# Side-chain requirements for a minibinder against an anti-anti-sigma factor

An arginine marks one end of the site studied here, on an anti-anti-sigma factor from Pseudokineococcus. Beside it lies a largely hydrophobic surface, edged by a histidine, a serine and an aspartate.

Target sequence: MGGVSDLGRPGSAPDEGTPVAPHEVAASHDGPLPSLEVVTADDGTGTLFLRGEVDLHAVETAGPDLDERLRTVATVHSGDVTFIDSMGLHCLITAAVAARGRQEKVRLVRPSRPVVQMLEITAMSDFFAVED

Starting binder, 83 residues: MDRVFRILKKYFRDGDPEEGRRLELLEKYARNGEDPVEVIADAIAFLFEKYRININRPEELEEVREAFRELSELLYEILDEEQ

Here is the predicted structure of the unmutated complex.
């Protein structure tokens, strides 16, 4: 009897409230957003979204070739992160290292307290340009 | 690479089985030509996870914070030199 703890799996169940078409961009959403997602713009620039619990499960759910996608990241949104461990840290380091190879700093937009505390403990804050 | 392992051996002791095993692994990677950046990144992530749930006293926190500071500074220096 394995797999009884399938926490953090992204669901597609609709939210309570007024239903909207899936293509709507309103703040309401149809279910939980992924804990870790890289969205790539037309010019190849990546934006990393971190939400909720960012751990091994989040990394595994993000799919194959994650490191390749992380190396494109210029911006990280992490304001919704409630927990982050070494798996999440490694993702951020991968992005920061690649950005330094481009002579850039990854923009870290409104990081939540767990993210700020992690970067302070590990002394990694200077690898990012923190924005409010 | 010599600076990387000087720092790692200062903070990773053979008396701790987990740290000893990680140090041996990283030494193997270095002998096989692994990029110093990847070695440092692995070490930082390992230390964060190992001490994230076990840091309960100020002296333990201070030692771990010093390790992070030395490793992150070396990482920053290496990346800055590659520009």
């Amino acid at each position: 009897m394995g797999g009884v703890s399938d926490l953090g799996r992204p669901g597609s169940a609709p939210d309570e409230g007024t239903p909207v078409a899936p293509h709507e961009v309103a703040a309401s959403h149809d279910g939980p957003l992924p804990s870790l997602e890289v969205v790539t713009a037309d010019d190849g620039t990546g934006t990393l979204f971190l939400r909720g619990e960012v751990d091994l499960h989040a990394v595994e759910t993000a799919g194959p070739d994650l490191d390749e996608r992380l190396r494109t990241v210029a911006t990280v949104h992490s304001g919704d992160v409630t927990f982050i461990d070494s798996m999440g840290l490694h993702c951020l380091i991968t992005a920061a290292v690649a950005a330094r190879g481009r002579q850039e700093k990854v923009r870290l937009v409104r990081p939540s307290r767990p993210v700020v505390q992690m970067l302070e403990i590990t002394a990694m804050s200077d690898f990012f340009a923190v924005e409010d | 690479m010599d600076r990387v392992f000087r720092i790692l051996k200062k903070y990773f002791r053979d008396g701790d089985p987990e740290e000893g095993r990680r140090l041996e692994l990283l030494e193997k990677y270095a002998r096989n030509g692994e990029d110093p950046v990847e070695v440092i990144a692995d070490a930082i992530a390992f230390l964060f996870e190992k001490y994230r749930i076990n840091i309960n006293r100020p002296e333990e926190l201070e030692e771990v914070r010093e390790a992070f500071r030395e490793l992150s500074e070396l990482l920053y220096e290496i990346l800055d030199e590659e520009q």

The starting design faced the target with its third and fourth helices. All structures were computed, and every binding outcome was predicted from them rather than measured. Each variant was compared with the reference, the best design up to that point.

## 1. F48→R/E49→S/R69→I/Y76→W

Adding F48→R/E49→S/R69→I/Y76→W was predicted to make binding much weaker. No reliable complex emerged. Binder F48 had rested against target D85, S86, L89, M118 and T122, and arginine probably suited this partly nonpolar patch poorly, although four simultaneous changes obscured the cause.

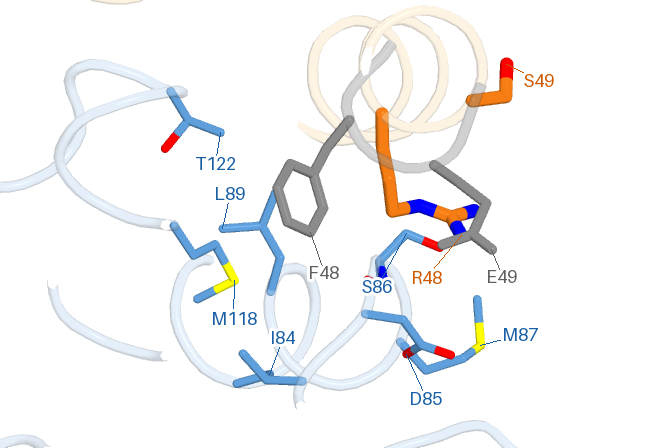
F48→R and E49→S overlaid on the earlier pose near target S86, L89 and M118, with old side chains gray, new ones orange and target residues blue. The close-ups each come from a single predicted structure, whose polar contacts are dashed; the text counts only contacts that most of the models share.

## 2. I44→L/F48→L/R65→K/Q83→R

Checked in silico, I44→L/F48→L/R65→K/Q83→R looked like a large downgrade. Binder L48 no longer reached target T122, L44 only grazed target I93, and R83 lost a hydrogen bond to the backbone of target R100. New packing by binder A41 apparently did not compensate.

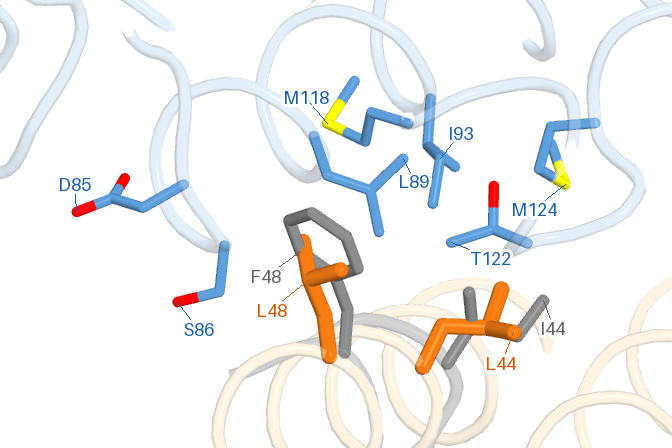
F48→L and I44→L near target L89, I93 and T122.

## 3. E49→R/F68→H

With E49→R/F68→H, predicted binding went down sharply, and the binder could not be placed with confidence. Its E49 had hydrogen-bonded to target S86, and its F68 had covered target I121 and T122. Removing the repulsion between E49 and target D85 was evidently not enough.

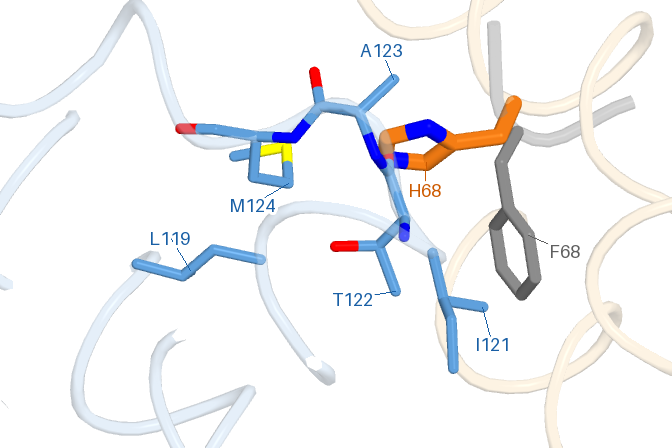
F68→H overlaid on the earlier pose near target I121 and T122.

## 4. E49→N/F68→K

The model estimated that E49→N/F68→K greatly diminished binding. The pose was again uncertain. Lysine would bring a charge to the nonpolar side chain of target I121, a plausible cost that could not be separated from the loss of binder E49.

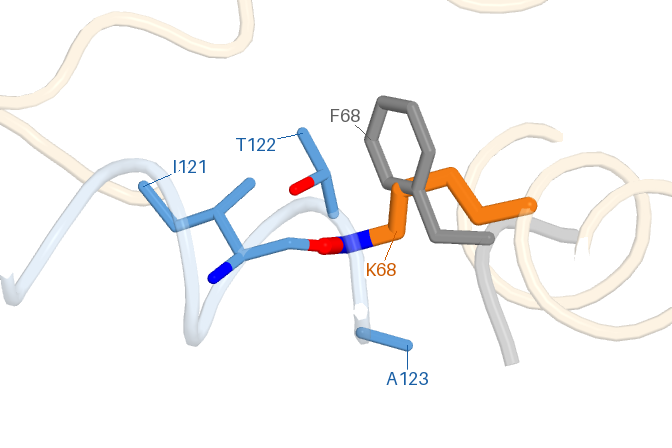
F68→K beside target I121, T122 and A123.

## 5. F68→V/R69→P/L79→V/D80→T

Modeling suggested that, upon F68→V/R69→P/L79→V/D80→T, the binder lost much of its affinity. The shorter valines at 68 and 79 gave up target I121 and F127, respectively, and T80 could not maintain the salt bridge to target R100. Proline may also have distorted the fourth helix.

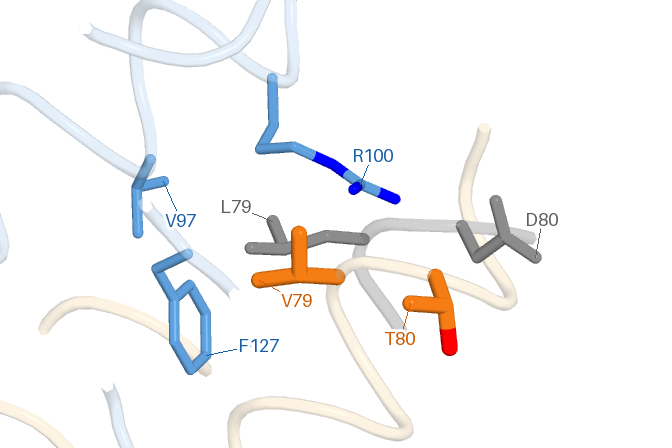
L79→V and D80→T near target V97, R100 and F127.

## 6. Y11→F/G15→A/E62→R/S72→A

Introducing Y11→F/G15→A/E62→R/S72→A was expected to make binding tighter. Only position 72 touched the target, where alanine still packed against A123 but gave up serine's hydrogen bond to its backbone. Binder L75 gained target V97 and binder Y76 hydrogen-bonded to target R100, while binder L79 left target F127. The three remote changes may have contributed by stabilizing the fold. All four were carried into the new reference.

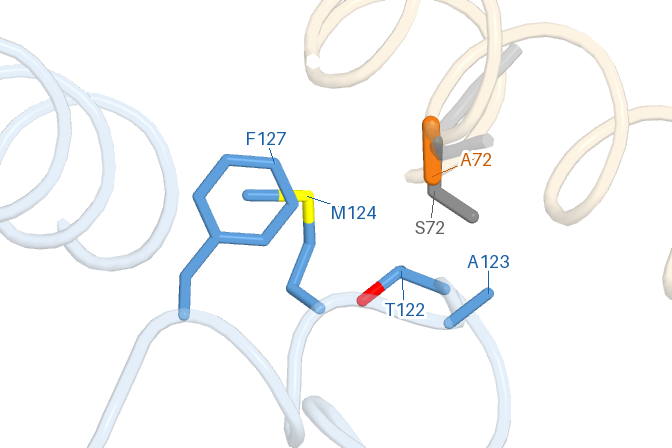
S72→A beside target A123, M124 and F127.

## 7. A45→V/R65→K

In silico, A45→V/R65→K appeared to make little difference. Valine extended the contact at binder position 45 from target H90 to S86 and L89. Perhaps offsetting this, K65 only brushed target I121, and hydrogen bonds from binder D42 to target H90 and binder Y76 to target R100 disappeared. Neither change was kept.

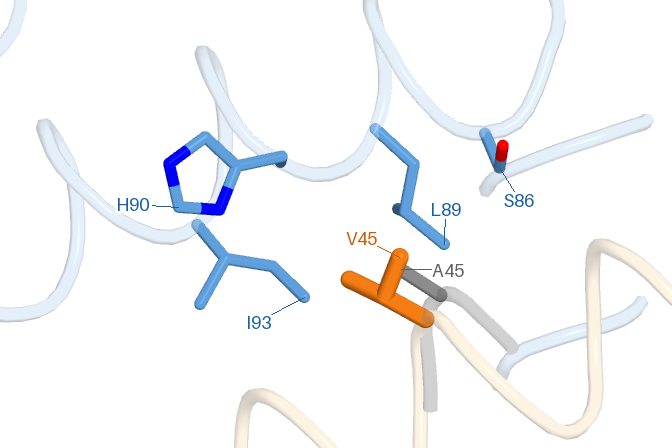
A45→V near target S86, L89 and H90.

## 8. I44→L/R52→M/A72→F/L79→Y

Predicted binding fell steeply with I44→L/R52→M/A72→F/L79→Y. No dependable pose was found. Aromatic rings may have crowded the places where binder A72 met target A123 and binder L79 met target V97 and R100. Methionine also removed a positive charge beside target D85.

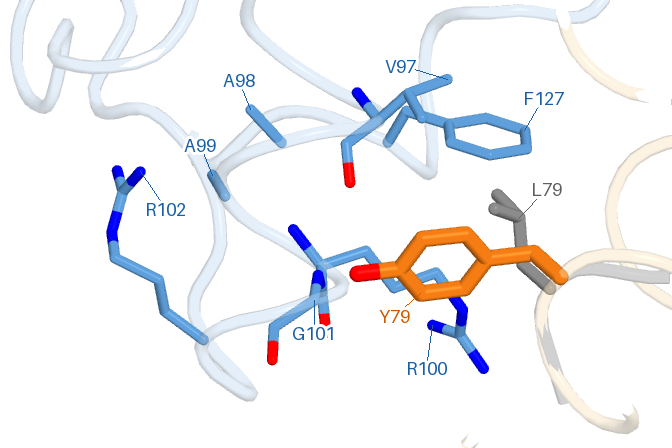
L79→Y overlaid on the earlier pose near target V97, R100 and F127.

## 9. A45→L/F48→E/R52→W/A72→G

By the model's estimate, A45→L/F48→E/R52→W/A72→G reduced binding severely. Binder E48 kept only target S86 and M118 of phenylalanine's five partners, W52 exchanged target F83 and D85 for I121, and G72 lost target A123. Broader packing by L45 did not rescue the design.

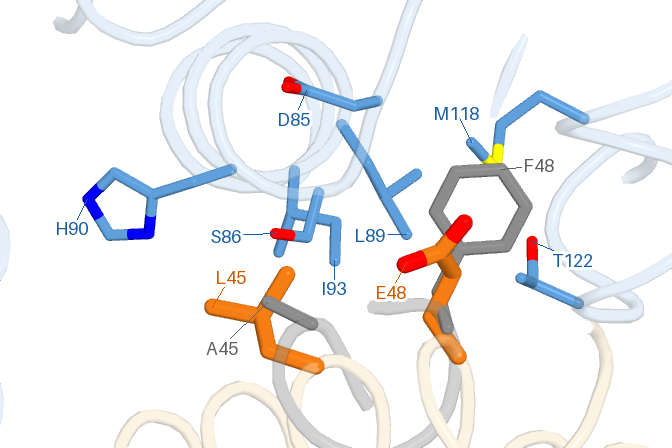
F48→E and A45→L near target S86, L89, H90 and M118.

## 10. N56→S/L74→I

Modeling indicated that the binder retained its affinity after N56→S/L74→I. Neither position made steady contact with the target before or after, which probably explains the tolerance. Binder L79 regained target F127 without evident benefit, and the reference stood.

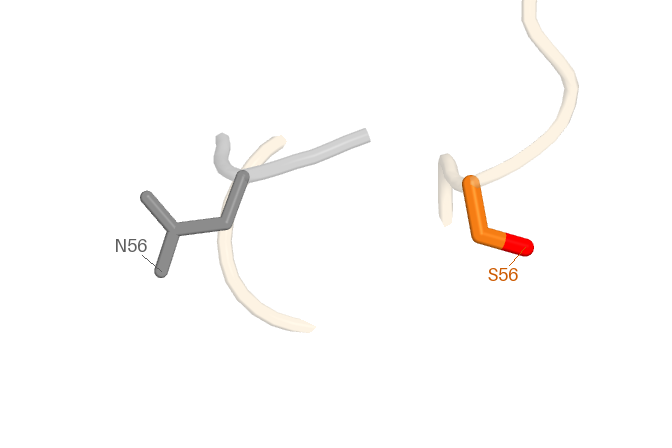
N56→S, with the old binder overlaid on the new pose and no target residue close enough to draw.

## 11. E49→H/F68→K

Making E49→H/F68→K was predicted to weaken binding greatly. As in variants 3 and 4, altering these two positions left no credible complex. Each time, the glutamate bonded to target S86 and the hydrophobic ring over target I121 were removed together, so their contributions remained entangled.

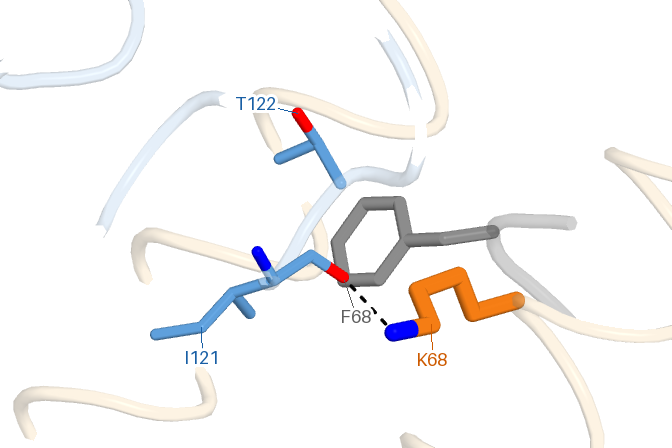
F68→K next to target I121 and T122.

## 12. I44→S/E49→K/L75→Y/D80→Q

Assessed computationally, I44→S/E49→K/L75→Y/D80→Q was a major step backward. Without a trustworthy pose, only the old contacts offered clues. Serine would leave target I93 less covered, tyrosine might crowd target V97 and F127, and glutamine lacked the charge to pair with target R100.

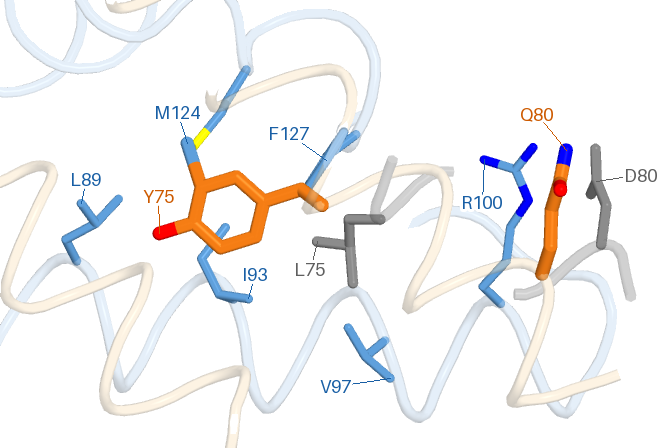
L75→Y and D80→Q near target V97, R100 and F127.

## 13. A45→Q/E49→Y/I55→W/Q83→Y

For A45→Q/E49→Y/I55→W/Q83→Y, predicted binding declined. Binder Y49 lost the hydrogen bond to target S86. Q45 packed against target S86 and H90, but the bond from binder D42 to H90 vanished, as with valine and leucine at 45. Neither W55 nor Y83 made firm contact.

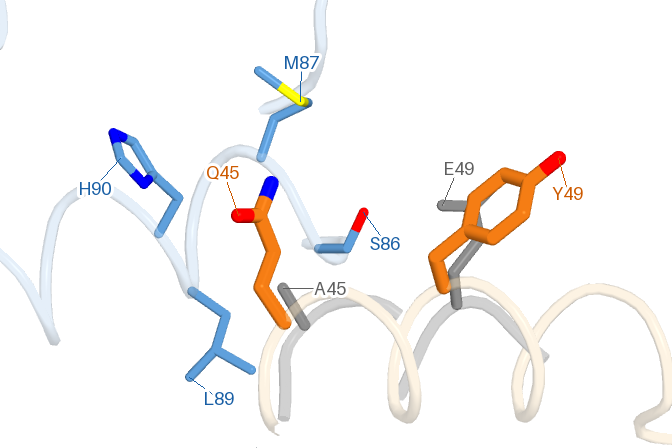
A45→Q and E49→Y near target S86 and H90.

## 14. A45→L/F48→A/R52→N/Y76→Q

The model estimated that A45→L/F48→A/R52→N/Y76→Q lowered affinity. Binder A48 scarcely reached target S86 and L89, and N52 lost target F83 and D85, while Q76 preserved the hydrogen bond to target R100. The contacts did not explain why this loss was milder than in earlier variants lacking F48.

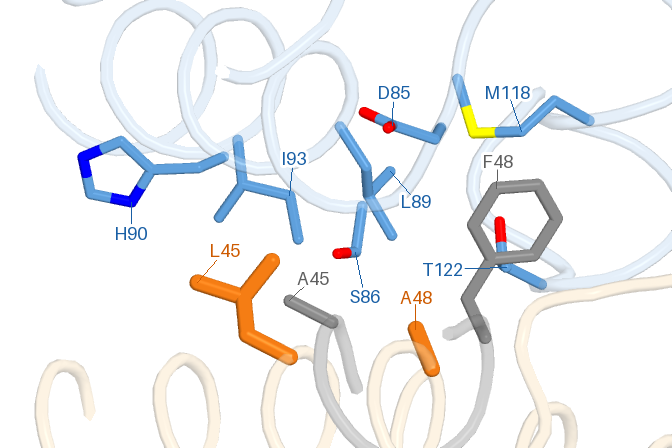
F48→A and A45→L near target S86, L89, H90 and I93.

## 15. A45→Y/A72→N

Modeling suggested a large loss of affinity upon A45→Y/A72→N. The binder found no well-defined position. Both alanines had sat directly against the target, at H90 and A123 respectively, so one or both replacements may have been too bulky.

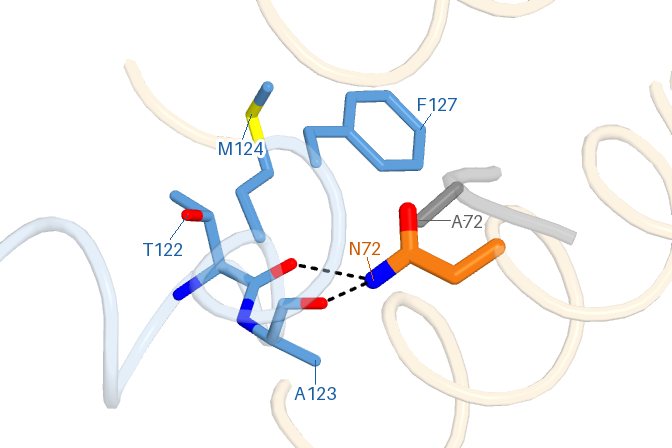
A72→N beside target T122, A123 and M124.

## 16. V37→A/Y76→S

Adding V37→A/Y76→S was predicted to strengthen binding. Binder A37 only skimmed target V97, and S76 shed tyrosine's packing on target R100 and F127 while keeping a hydrogen bond to R100. Binder E38 formed a new salt bridge with target R71, so the smaller side chains may have let the helices settle more favorably. Both changes entered the reference.

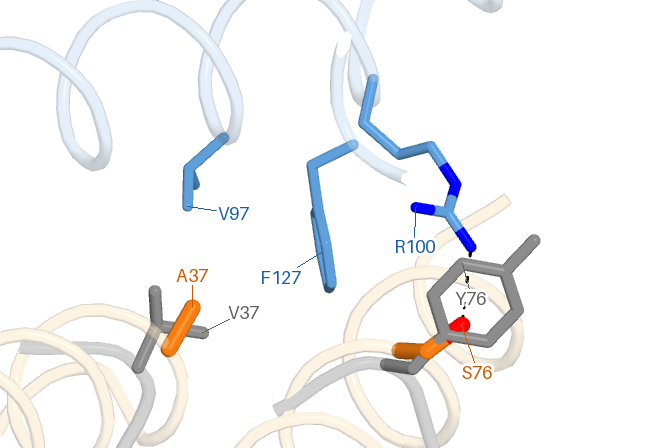
Y76→S and V37→A near target V97, R100 and F127.

## 17. A37→L/F48→I/R65→H/S76→G

In silico, A37→L/F48→I/R65→H/S76→G looked far poorer. No convincing complex formed. Isoleucine lacked the broad face of binder F48, glycine could not supply serine's side-chain hydrogen bond to target R100, and leucine added bulk near target V97. Any of these could have contributed.

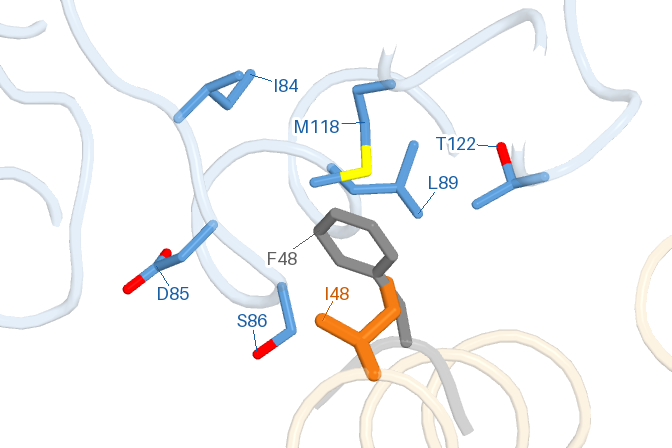
F48→I near target S86, L89, M118 and T122.

## 18. F48→H/L75→P

With F48→H/L75→P, expected binding dropped markedly, and the pose was unresolved. Histidine offered a smaller, more polar ring to target L89 and M118. Proline probably disrupted the fourth helix where binder L75 had met target V97 and F127.

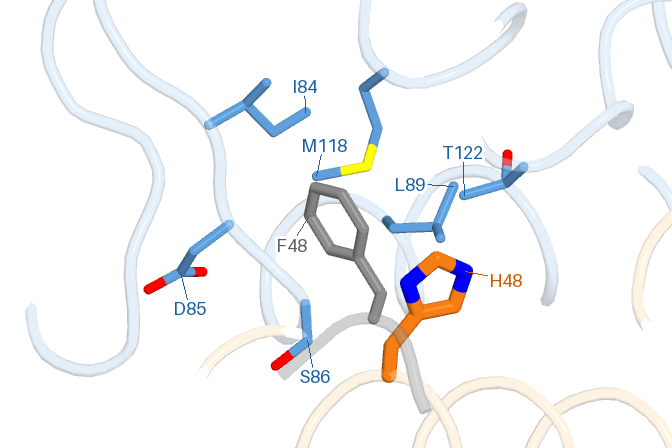
F48→H near target D85, L89 and M118.

## The final design and what the target favors

Variant 16 was the best design overall. It carried Y11→F/G15→A/V37→A/E62→R/S72→A/Y76→S, had a confidently modeled interface, and was predicted to bind far better than the start.

Final binder: MDRVFRILKKFFRDADPEEGRRLELLEKYARNGEDPAEVIADAIAFLFEKYRININRPEELREVREAFRELAELLSEILDEEQ

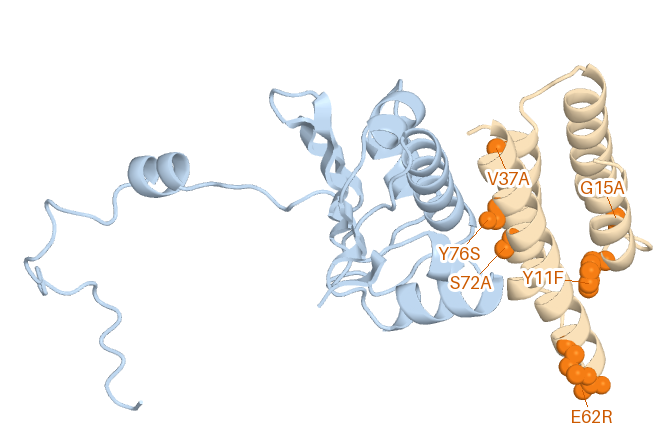
The final complex, with the target pale blue, the binder pale orange and side chains that differ from the start as orange spheres.

Because changes always came in groups, preferences at single positions remained inferences. The predictions favored a hydrophobic center: binder F48 against target L89, M118 and T122, F68 against target I121 and T122, I44 against target I93, and L75 and L79 against target V97, with L75 also reaching F127. Every variant that replaced one of these fared worse.

Around this center, they favored polar partners: binder S76, D80 and Q83 for target R100, D42 for target H90, E38 for target R71, and R52 beside target F83 and D85. Binder E49 also seemed worth keeping, since all variants replacing it declined, although it was not among the final design's main contacts.

Small side chains were favored at binder positions 37, 45, 72 and 76, with valine tolerated at 45. The predictions argued against bulky residues at 45 and 72, charged or smaller replacements for F48 and F68, and proline in the fourth helix.